User: The target is an integrase from Haloarculaceae, and the site is a helical surface where greasy side chains (methionine, valine, leucine, alanine) sit among polar glutamine and asparagine and several positively charged arginines and a lysine. A binder has to fill the greasy part without stranding its own charges or wasting the target's. I want to see how a nanobody might manage that, one trial at a time.
Target sequence: MSDTPDPILDKLPPERLLDADHLQPIVAGINCMHSMETVQRYLAYENKHQNRTPVQSRLRERAREIRRDESDAEKQAIV
Starting nanobody: EVQLVESGGGVVQPGGSLRLSCVASRIIFSIHFMAWYRQTPGNQRDWLATILSSGETLYADSVKGRFTVSRDNAKNTVYLQMNSLRPEDTALYYCRDLLNNYWGQGTLVTVSS

Here is the predicted structure of the unmutated complex.
């Protein structure tokens, strides 16, 4: 069962992580996201506020990574 | 591929209401994390509202209190309820799958006396 909240939501909520002016700290935080709900929350916040394409693109890429990992786990469980 | 189809646009008088619908062809991509935008001629598309998988909703200040986004998972549909419409709400309205970055074709809303 995948937990809905990642620890990052409590430690670096969107208004804290995405307040950074530099991409490096933001990417580091994005790499710590492990659920689709987490990615969605940060993407929605970025879309509403600063709307920065590099941040949105990395979040979308992170979502694809999470989906790929979930798909791979499902295939292994079936086989 | 996801196909997003908006409907419910039309002509209404100022102060009127409309409900827009956005139907998605594939449930696994889009209905859980959707946004509404609008576009007037010669301008960029403006973000209006977002609904997350959790059911949490976000609104642009320009429509907060007048527009409500909602979702019916059984019908694979997202709605935009628009109340207290003004002439400046006249636009082509789009739904968007924010996660996969897909857009619908748009539905026209005209607010005119």

Reply: Every structure and every binding effect we discuss is inferred by computation; none has been observed in an experiment. Residues are numbered sequentially along each chain, so the nanobody numbers follow no antibody scheme. In the starting model, the first CDR puts Phe33 on the target's Gln40, Leu43 and Ala44. The second CDR brings Leu52, Ser53, Glu56 and Leu58, and the third brings Arg96, Leu98, Leu99 and Asn101. Framework residues Tyr37 and Trp47 hydrogen-bond to the target's Asn47.

User: Trial 1 changes the first CDR of the starting design: lysine in place of Ser30, leucine in place of Phe33 and isoleucine in place of Met34. Phe33 packs against the target's Gln40, Leu43 and Ala44, while Ser30 and Met34 have no steady contact with it. How would you describe the predicted impact of these swaps on binding?

Reply: Positive, most likely, and by a large margin, so all three carry forward. Leu33 keeps Gln40 and Leu43 but gives up Ala44. Binder Leu98 now also packs on the target's Leu43 and Asn47, and Leu99 reaches Gln40. A smaller side chain at 33 may let the third CDR settle closer, though this trial can't divide the credit among the three swaps.

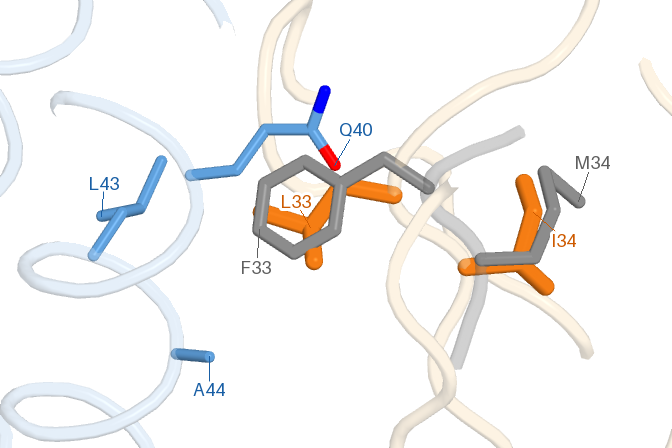
Close-up of leucine in place of Phe33 and isoleucine in place of Met34 near the target's Gln40, Leu43 and Ala44, with old side chains gray, new ones orange and the target's residues blue. Only one of the repeated predictions is pictured each time, with dashes for its possible hydrogen bonds; the description keeps to bonds found in a majority of the models.

User: Trial 2 puts lysine in place of Ser53, phenylalanine in place of Tyr59 and glycine in place of Arg96. Ser53 hydrogen-bonds to the target's Gln40 through both backbone and side chain, Tyr59 makes slight contact with Lys48, and Arg96 sits near Arg60, a like charge. Is binding predicted to be better after these swaps, or not?

Reply: Not. It's predicted to be far worse, and the best design so far stands. The model gives no trustworthy placement for this variant, so there are no new contacts to interpret. Adding a lysine to a site already rich in positive charge may hurt, but the three swaps can't be separated.

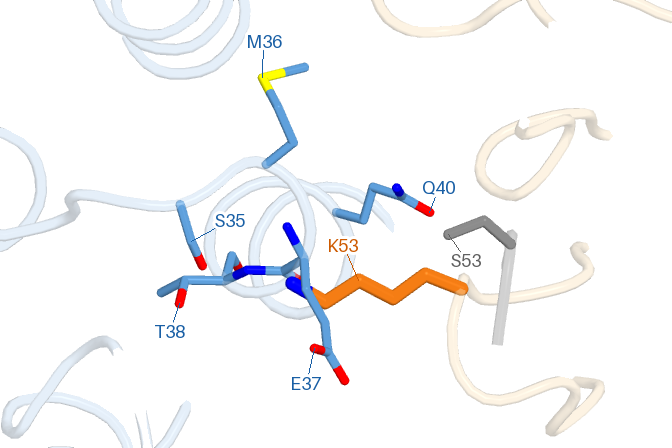
Close-up of lysine in place of Ser53, laid onto the earlier design's pose, with the target's Ser35, Met36, Glu37, Thr38 and Gln40.

User: Trial 3 is a single swap in the first CDR, glutamate in place of His32. The histidine only grazes the target's Gln40. Is this binder improved by the swap?

Reply: It appears so: binding is predicted to be better, and Glu32 joins the best design so far. The new side chain forms a salt bridge with the target's Arg67. Opposite charges pairing up, where the histidine had little to do, is the likely reason.

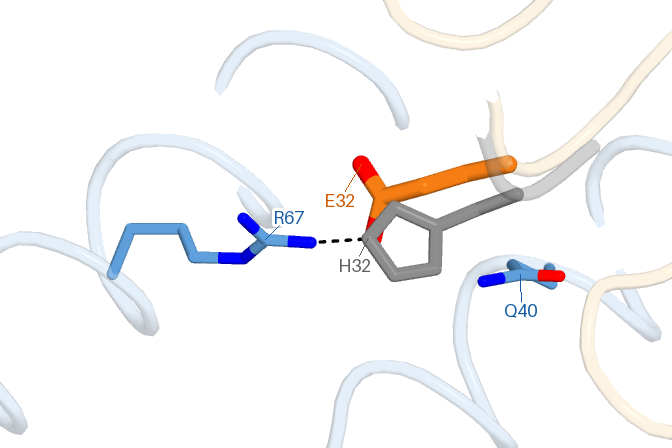
Close-up of glutamate in place of His32, with the target's Gln40 and Arg67.

User: Trial 4 combines tryptophan in place of Glu32, tryptophan in place of Tyr59 and histidine in place of Leu99. Glu32 has its salt bridge with the target's Arg67, Tyr59 a backbone hydrogen bond to Lys48, and Leu99 packs on Met36 and Gln40. Does this variant bind the target more tightly than the best design so far?

Reply: No, less tightly, by prediction, so none of the three is kept. Trp32 has only a backbone hydrogen bond to Gln40, and Trp59 just brushes Lys48. His99 keeps the leucine's contacts and adds a hydrogen bond to Gln40, while Leu33 gains Ala44. Losing the charge pair with Arg67 probably matters, but the swaps came together.

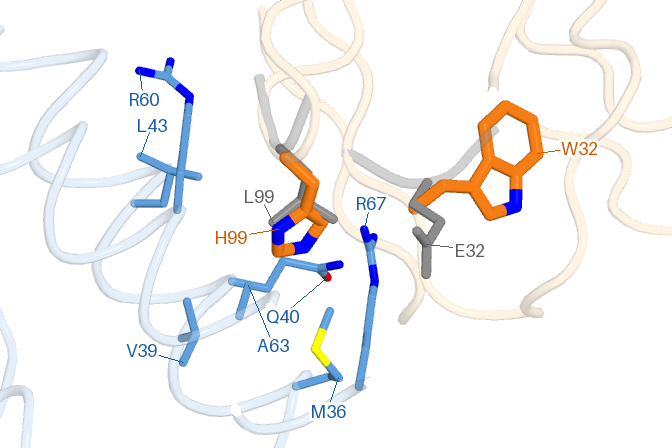
Close-up of histidine in place of Leu99 and tryptophan in place of Glu32, with the target's Met36, Val39, Gln40, Leu43, Arg60, Ala63 and Arg67.

User: Trial 5 tests valine in place of Ser53, the residue with backbone and side-chain hydrogen bonds to the target's Gln40. If we swap in valine, is the binder expected to hold onto the target any differently?

Reply: Yes, it's expected to lose some hold, so serine stays. Val53 makes only light contact with Gln40, and neighboring Leu52 no longer packs there. Valine's side chain can't hydrogen-bond, which plausibly leaves the polar glutamine poorly satisfied.

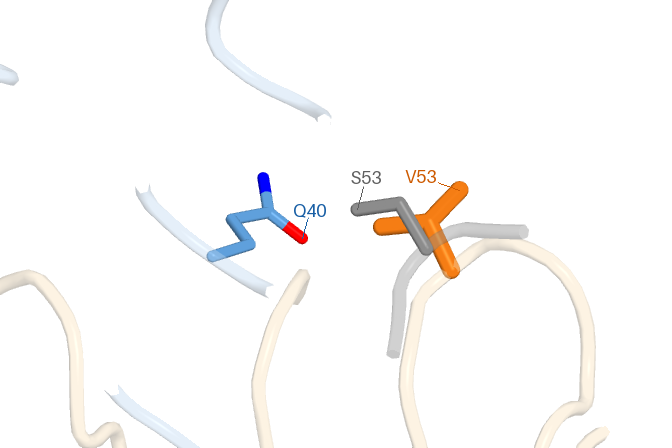
Close-up of valine in place of Ser53, with the target's Gln40.

User: Trial 6 returns to the same position with arginine in place of Ser53. Both hydrogen bonds to the target's Gln40 are again at stake. What's the predicted verdict?

Reply: Unfavourable, with weaker binding predicted; serine remains. Arg53 merely grazes Gln40. Around it, Glu32 gains a hydrogen bond to Gln40, Leu52 trades Gln40 for Ala44, and Leu99 picks up Ala63 while Leu98 loses Leu43. The likeliest cost is the loss of serine's own hydrogen bonds, which the new contacts don't seem to repay.

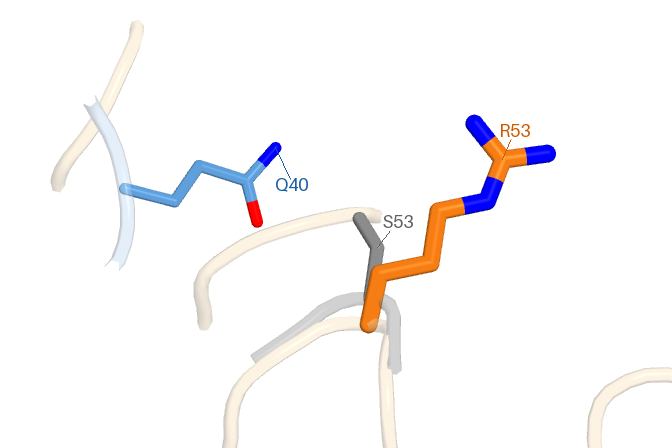
Close-up of arginine in place of Ser53, with the target's Gln40.

User: Trial 7 moves to the third CDR, with arginine in place of Leu98. That leucine packs on the target's Leu43 and Asn47, and its backbone hydrogen-bonds to Arg60. How would you describe the swap's predicted impact on binding?

Reply: Negative, most likely, and strongly so; Leu98 stays. No reliable pose emerges, so its contacts can't be read. A plausible reason is that a positive charge replaces a greasy side chain beside the target's Leu43, with Arg60 close by.

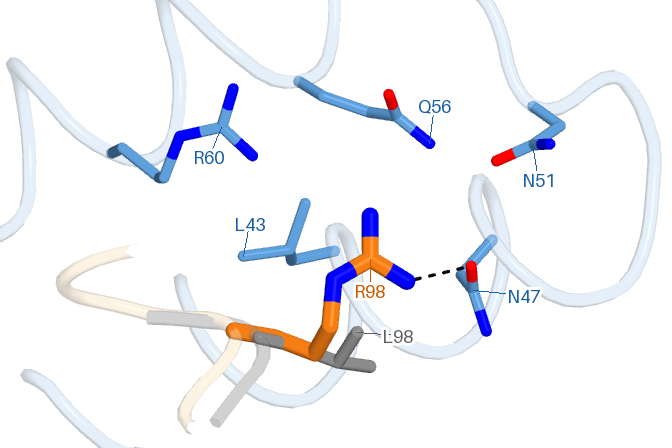
Close-up of arginine in place of Leu98, with the target's Leu43, Asn47, Asn51, Gln56 and Arg60.

User: Trial 8 places tyrosine in place of Leu52, which packs on the target's Gln40 and Arg41. Is binding predicted to be better after this swap, or not?

Reply: Not. It's predicted to be far worse, and leucine is retained. Tyr52 keeps both contacts and adds Ala44, but binder Leu58 loses its own packing on Ala44. The larger ring may be crowding Leu58 out, though that exchange looks too small to explain so large a drop.

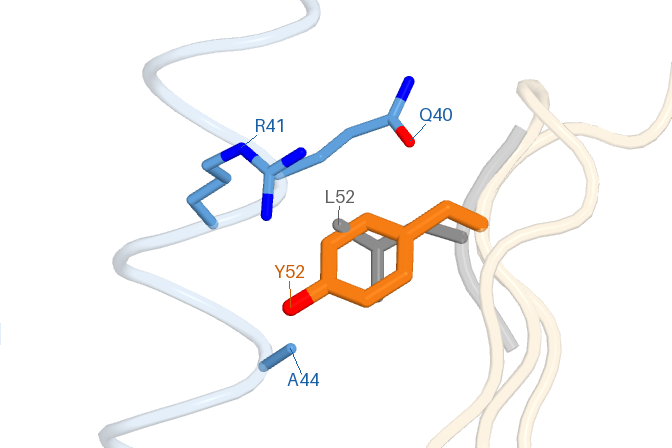
Close-up of tyrosine in place of Leu52, with the target's Gln40, Arg41 and Ala44.

User: Trial 9 tries tryptophan in place of Arg96, whose positive charge lies near the target's Arg60. Is this binder improved by removing that like charge?

Reply: It appears not; binding is predicted to worsen, so Arg96 remains. Trp96 finds no steady contact with the target, though Leu99 gains Ala63. The contacts don't explain the result: relieving an apparent repulsion should have helped, and it didn't.

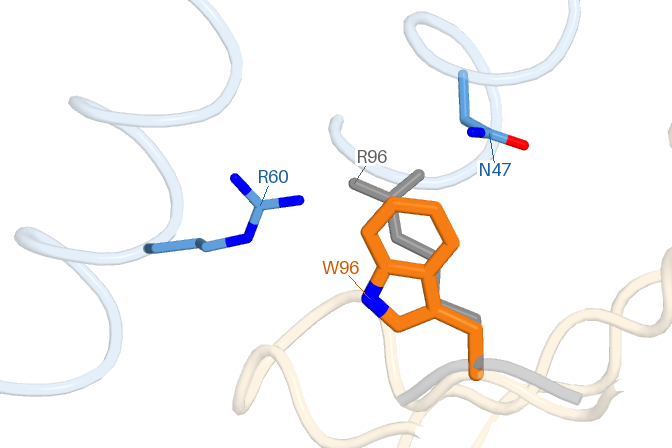
Close-up of tryptophan in place of Arg96, with the target's Asn47 and Arg60.

User: Trial 10 changes three leucines together: tryptophan in place of Leu33, histidine in place of Leu52 and tyrosine in place of Leu99. Leu33 packs on the target's Gln40 and Leu43, Leu52 on Gln40 and Arg41, and Leu99 on Met36 and Gln40. Does this variant bind more tightly than the best design so far?

Reply: No, far less tightly, according to the prediction, and all three leucines stay. The model can't place this variant with confidence. Larger or more polar side chains may not fit where compact greasy ones did, but no single swap can be blamed.

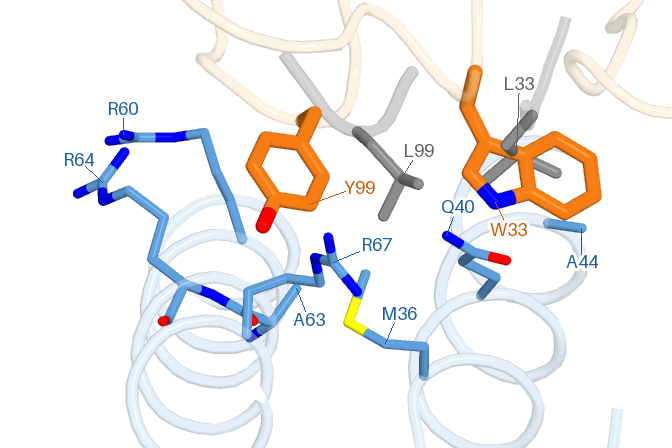
Close-up of tyrosine in place of Leu99 and tryptophan in place of Leu33, with the target's Met36, Gln40, Ala44, Arg60, Ala63, Arg64 and Arg67.

User: Trial 11 is a subtle one, aspartate in place of Glu56, which forms a salt bridge with the target's Arg41. If we swap in the shorter acid, is the binder expected to hold on any differently?

Reply: Not really; about the same hold is predicted, and the best design so far keeps glutamate. Asp56 still forms the salt bridge with Arg41. Preserving the negative charge is probably what counts.

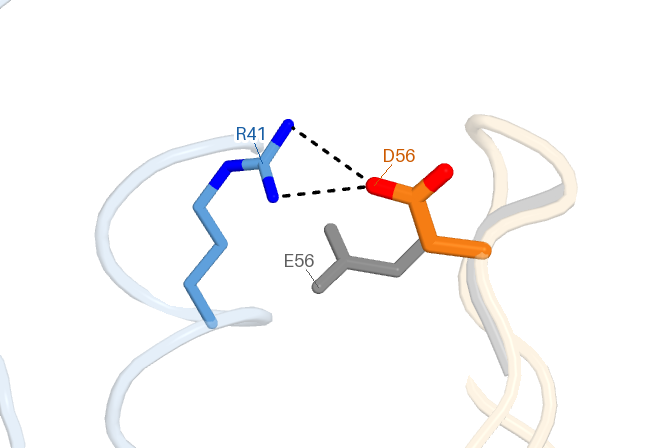
Close-up of aspartate in place of Glu56, with the target's Arg41.

User: Trial 12 puts aspartate in place of Asn101, which packs on the target's Arg60. What's the predicted verdict on adding a negative charge there?

Reply: Neutral. Binding is predicted to be essentially unchanged, so asparagine stays. Asp101 packs on Arg60 as before, with no salt bridge modelled, which may be why the added charge brings no benefit.

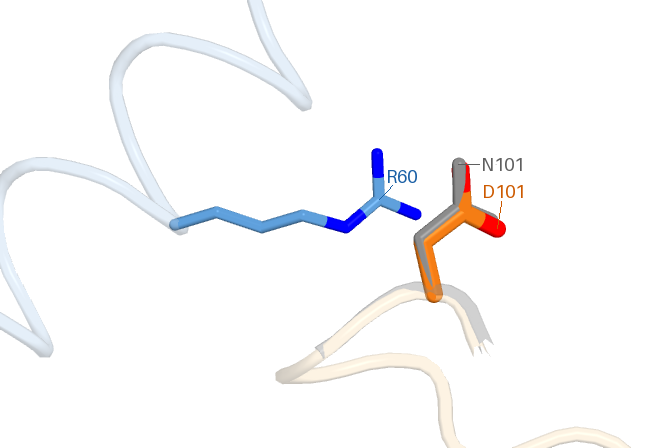
Close-up of aspartate in place of Asn101, with the target's Arg60.

User: Trial 13 restores the starting residue at one position: phenylalanine in place of Leu33, which packs on the target's Gln40 and Leu43. How would you describe the predicted impact on binding?

Reply: Negative, most likely, so leucine is kept. Phe33 regains Ala44 and Leu99 gains Ala63, but Leu98 loses Leu43 and Leu99 loses Gln40. The bulkier ring probably disturbs the third CDR's packing. This also suggests that leucine at 33 contributed to the gain in trial 1.

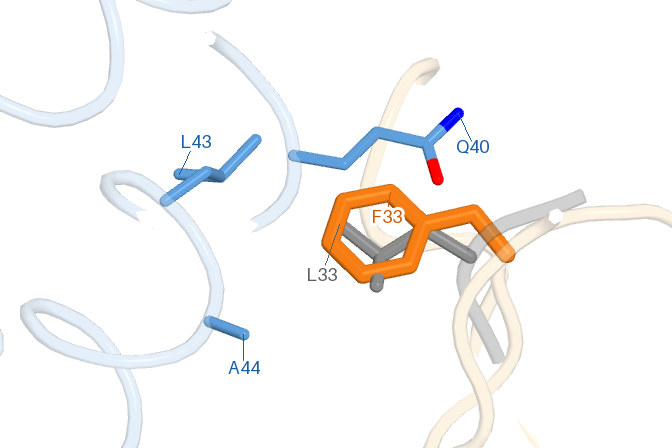
Close-up of phenylalanine in place of Leu33, with the target's Gln40, Leu43 and Ala44.

User: Trial 14 offers a larger greasy side chain, phenylalanine in place of Leu99, which packs on the target's Met36 and Gln40. Is binding predicted to be better after the swap, or not?

Reply: Not. It's predicted to be worse, and Leu99 stays. Phe99 actually touches more, adding Leu43 and Ala63 to the leucine's partners. The contacts therefore don't account for the loss; a strained fit for the bulkier ring is only a guess.

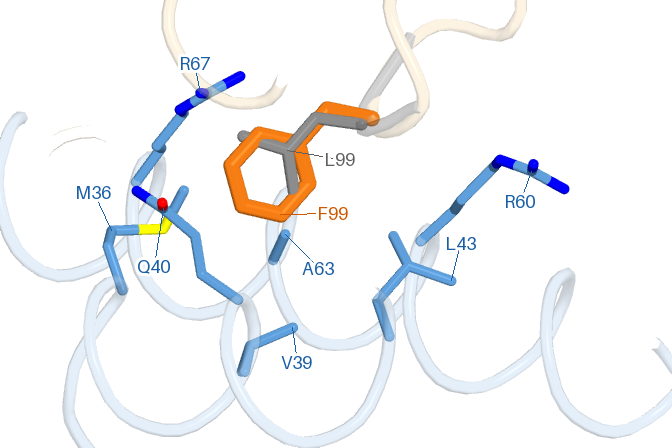
Close-up of phenylalanine in place of Leu99, with the target's Met36, Val39, Gln40, Leu43, Arg60, Ala63 and Arg67.

User: Trial 15 goes the other way at that position, with polar asparagine in place of Leu99 and its packing on the target's Met36 and Gln40. Is this binder improved?

Reply: It appears not; binding is predicted to be far worse, so leucine remains. Asn99 only skims Met36, Gln40, Leu43, Arg60 and Arg67, with no firm packing on any of them. A short polar side chain is likely a poor substitute for a greasy one beside methionine.

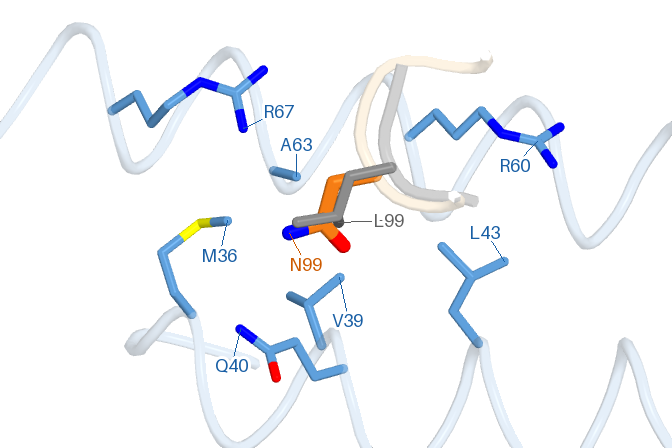
Close-up of asparagine in place of Leu99, with the target's Met36, Val39, Gln40, Leu43, Arg60, Ala63 and Arg67.

User: Trial 16 puts serine in place of Leu33, replacing packing on the target's Gln40 and Leu43 with a small polar group. Does this variant bind more tightly than the best design so far?

Reply: No, less tightly, the prediction says, and Leu33 stays. Ser33 hydrogen-bonds to Gln40 through backbone and side chain, but Ser53 loses its backbone bond to that same glutamine. Leu98 trades Asn47 for Ala44. The new polar contacts probably don't make up for the lost greasy packing on Leu43.

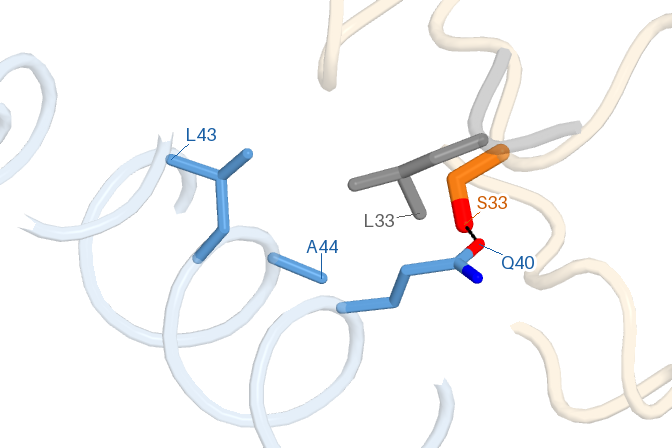
Close-up of serine in place of Leu33, with the target's Gln40, Leu43 and Ala44.

User: Trial 17 combines alanine in place of Ser53, tyrosine in place of Leu98 and glutamine in place of Asn101. Ser53 hydrogen-bonds to the target's Gln40, Leu98 packs on Leu43 and Asn47 with a backbone bond to Arg60, and Asn101 packs on Arg60. If we swap these in, is the binder expected to hold on any differently?

Reply: Yes, it's expected to lose much of its hold, so none is adopted. Ala53 keeps only the backbone bond to Gln40. Tyr98 retains the leucine's contacts and adds hydrogen bonds to Asn47 and Gln56, and Gln101 still packs on Arg60, but Leu99 loses Gln40. The missing serine hydrogen bond may contribute; the shares can't be separated.

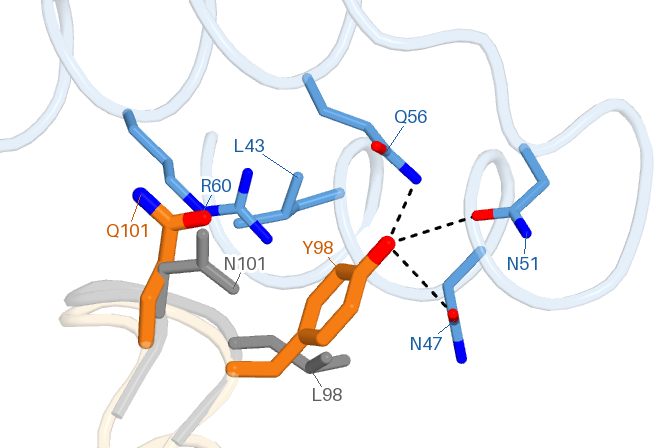
Close-up of tyrosine in place of Leu98 and glutamine in place of Asn101, with the target's Leu43, Asn47, Asn51, Gln56 and Arg60.

User: Trial 18 tests phenylalanine in place of Leu98, which packs on the target's Leu43 and Asn47 and has the backbone bond to Arg60. What's the predicted verdict?

Reply: Unfavourable, with weaker binding predicted; Leu98 stays. Phe98 keeps those contacts and adds Gln56, Trp47 now packs on Asn47, and Leu99 exchanges Gln40 for Ala63. The extra bulk may be shifting Leu99, much as phenylalanine at 33 seemed to.

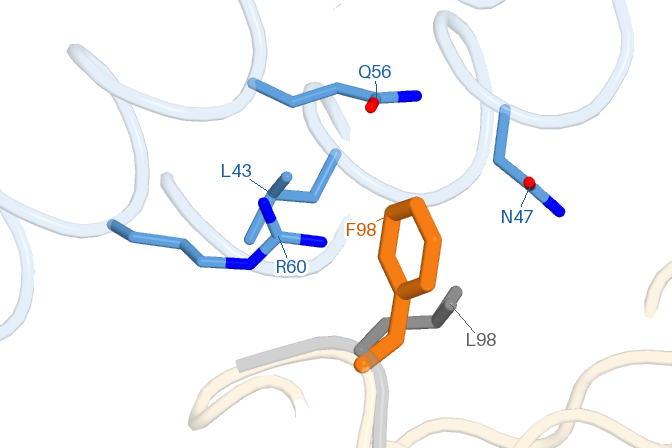
Close-up of phenylalanine in place of Leu98, with the target's Leu43, Asn47, Gln56 and Arg60.

User: Which design ends up on top, and what does it carry?

Reply: The one from trial 3, with Lys30, Glu32, Leu33 and Ile34. It is predicted to bind far better than the starting design.
Final nanobody: EVQLVESGGGVVQPGGSLRLSCVASRIIFKIELIAWYRQTPGNQRDWLATILSSGETLYADSVKGRFTVSRDNAKNTVYLQMNSLRPEDTALYYCRDLLNNYWGQGTLVTVSS

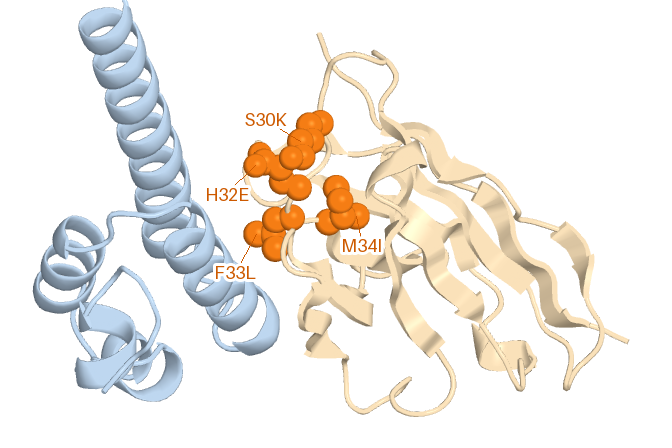
The whole final complex, with the target in pale blue, the binder in pale orange and the side chains that differ from the start as orange spheres.

User: So what does this target want from a binder?

Reply: The predictions favor compact greasy side chains at the center. Leucine at 33, 52, 98 and 99 outranks every replacement tried. Single swaps count against phenylalanine at 33, 98 and 99 and tyrosine at 52, so extra bulk is best avoided even when it adds contacts. They also count against serine at 33, asparagine at 99 and arginine at 98.

Position 53 wants a small side chain that can hydrogen-bond to the target's Gln40: serine beats valine and arginine singly, while lysine and alanine failed only in combinations. Around the rim, acids suit the target's arginines. Glutamate at 32 pairs with Arg67, and either acid at 56 pairs with Arg41. At 101, asparagine and aspartate look equivalent, so a negative charge isn't rewarded everywhere.

Some doubt remains. Arg96 is favored over tryptophan for no clear reason, and the separate effects of Lys30 and Ile34 are unknown. Tyr37, Trp47 and Leu58 make modelled contacts but were never varied, so keeping them is simply the cautious choice.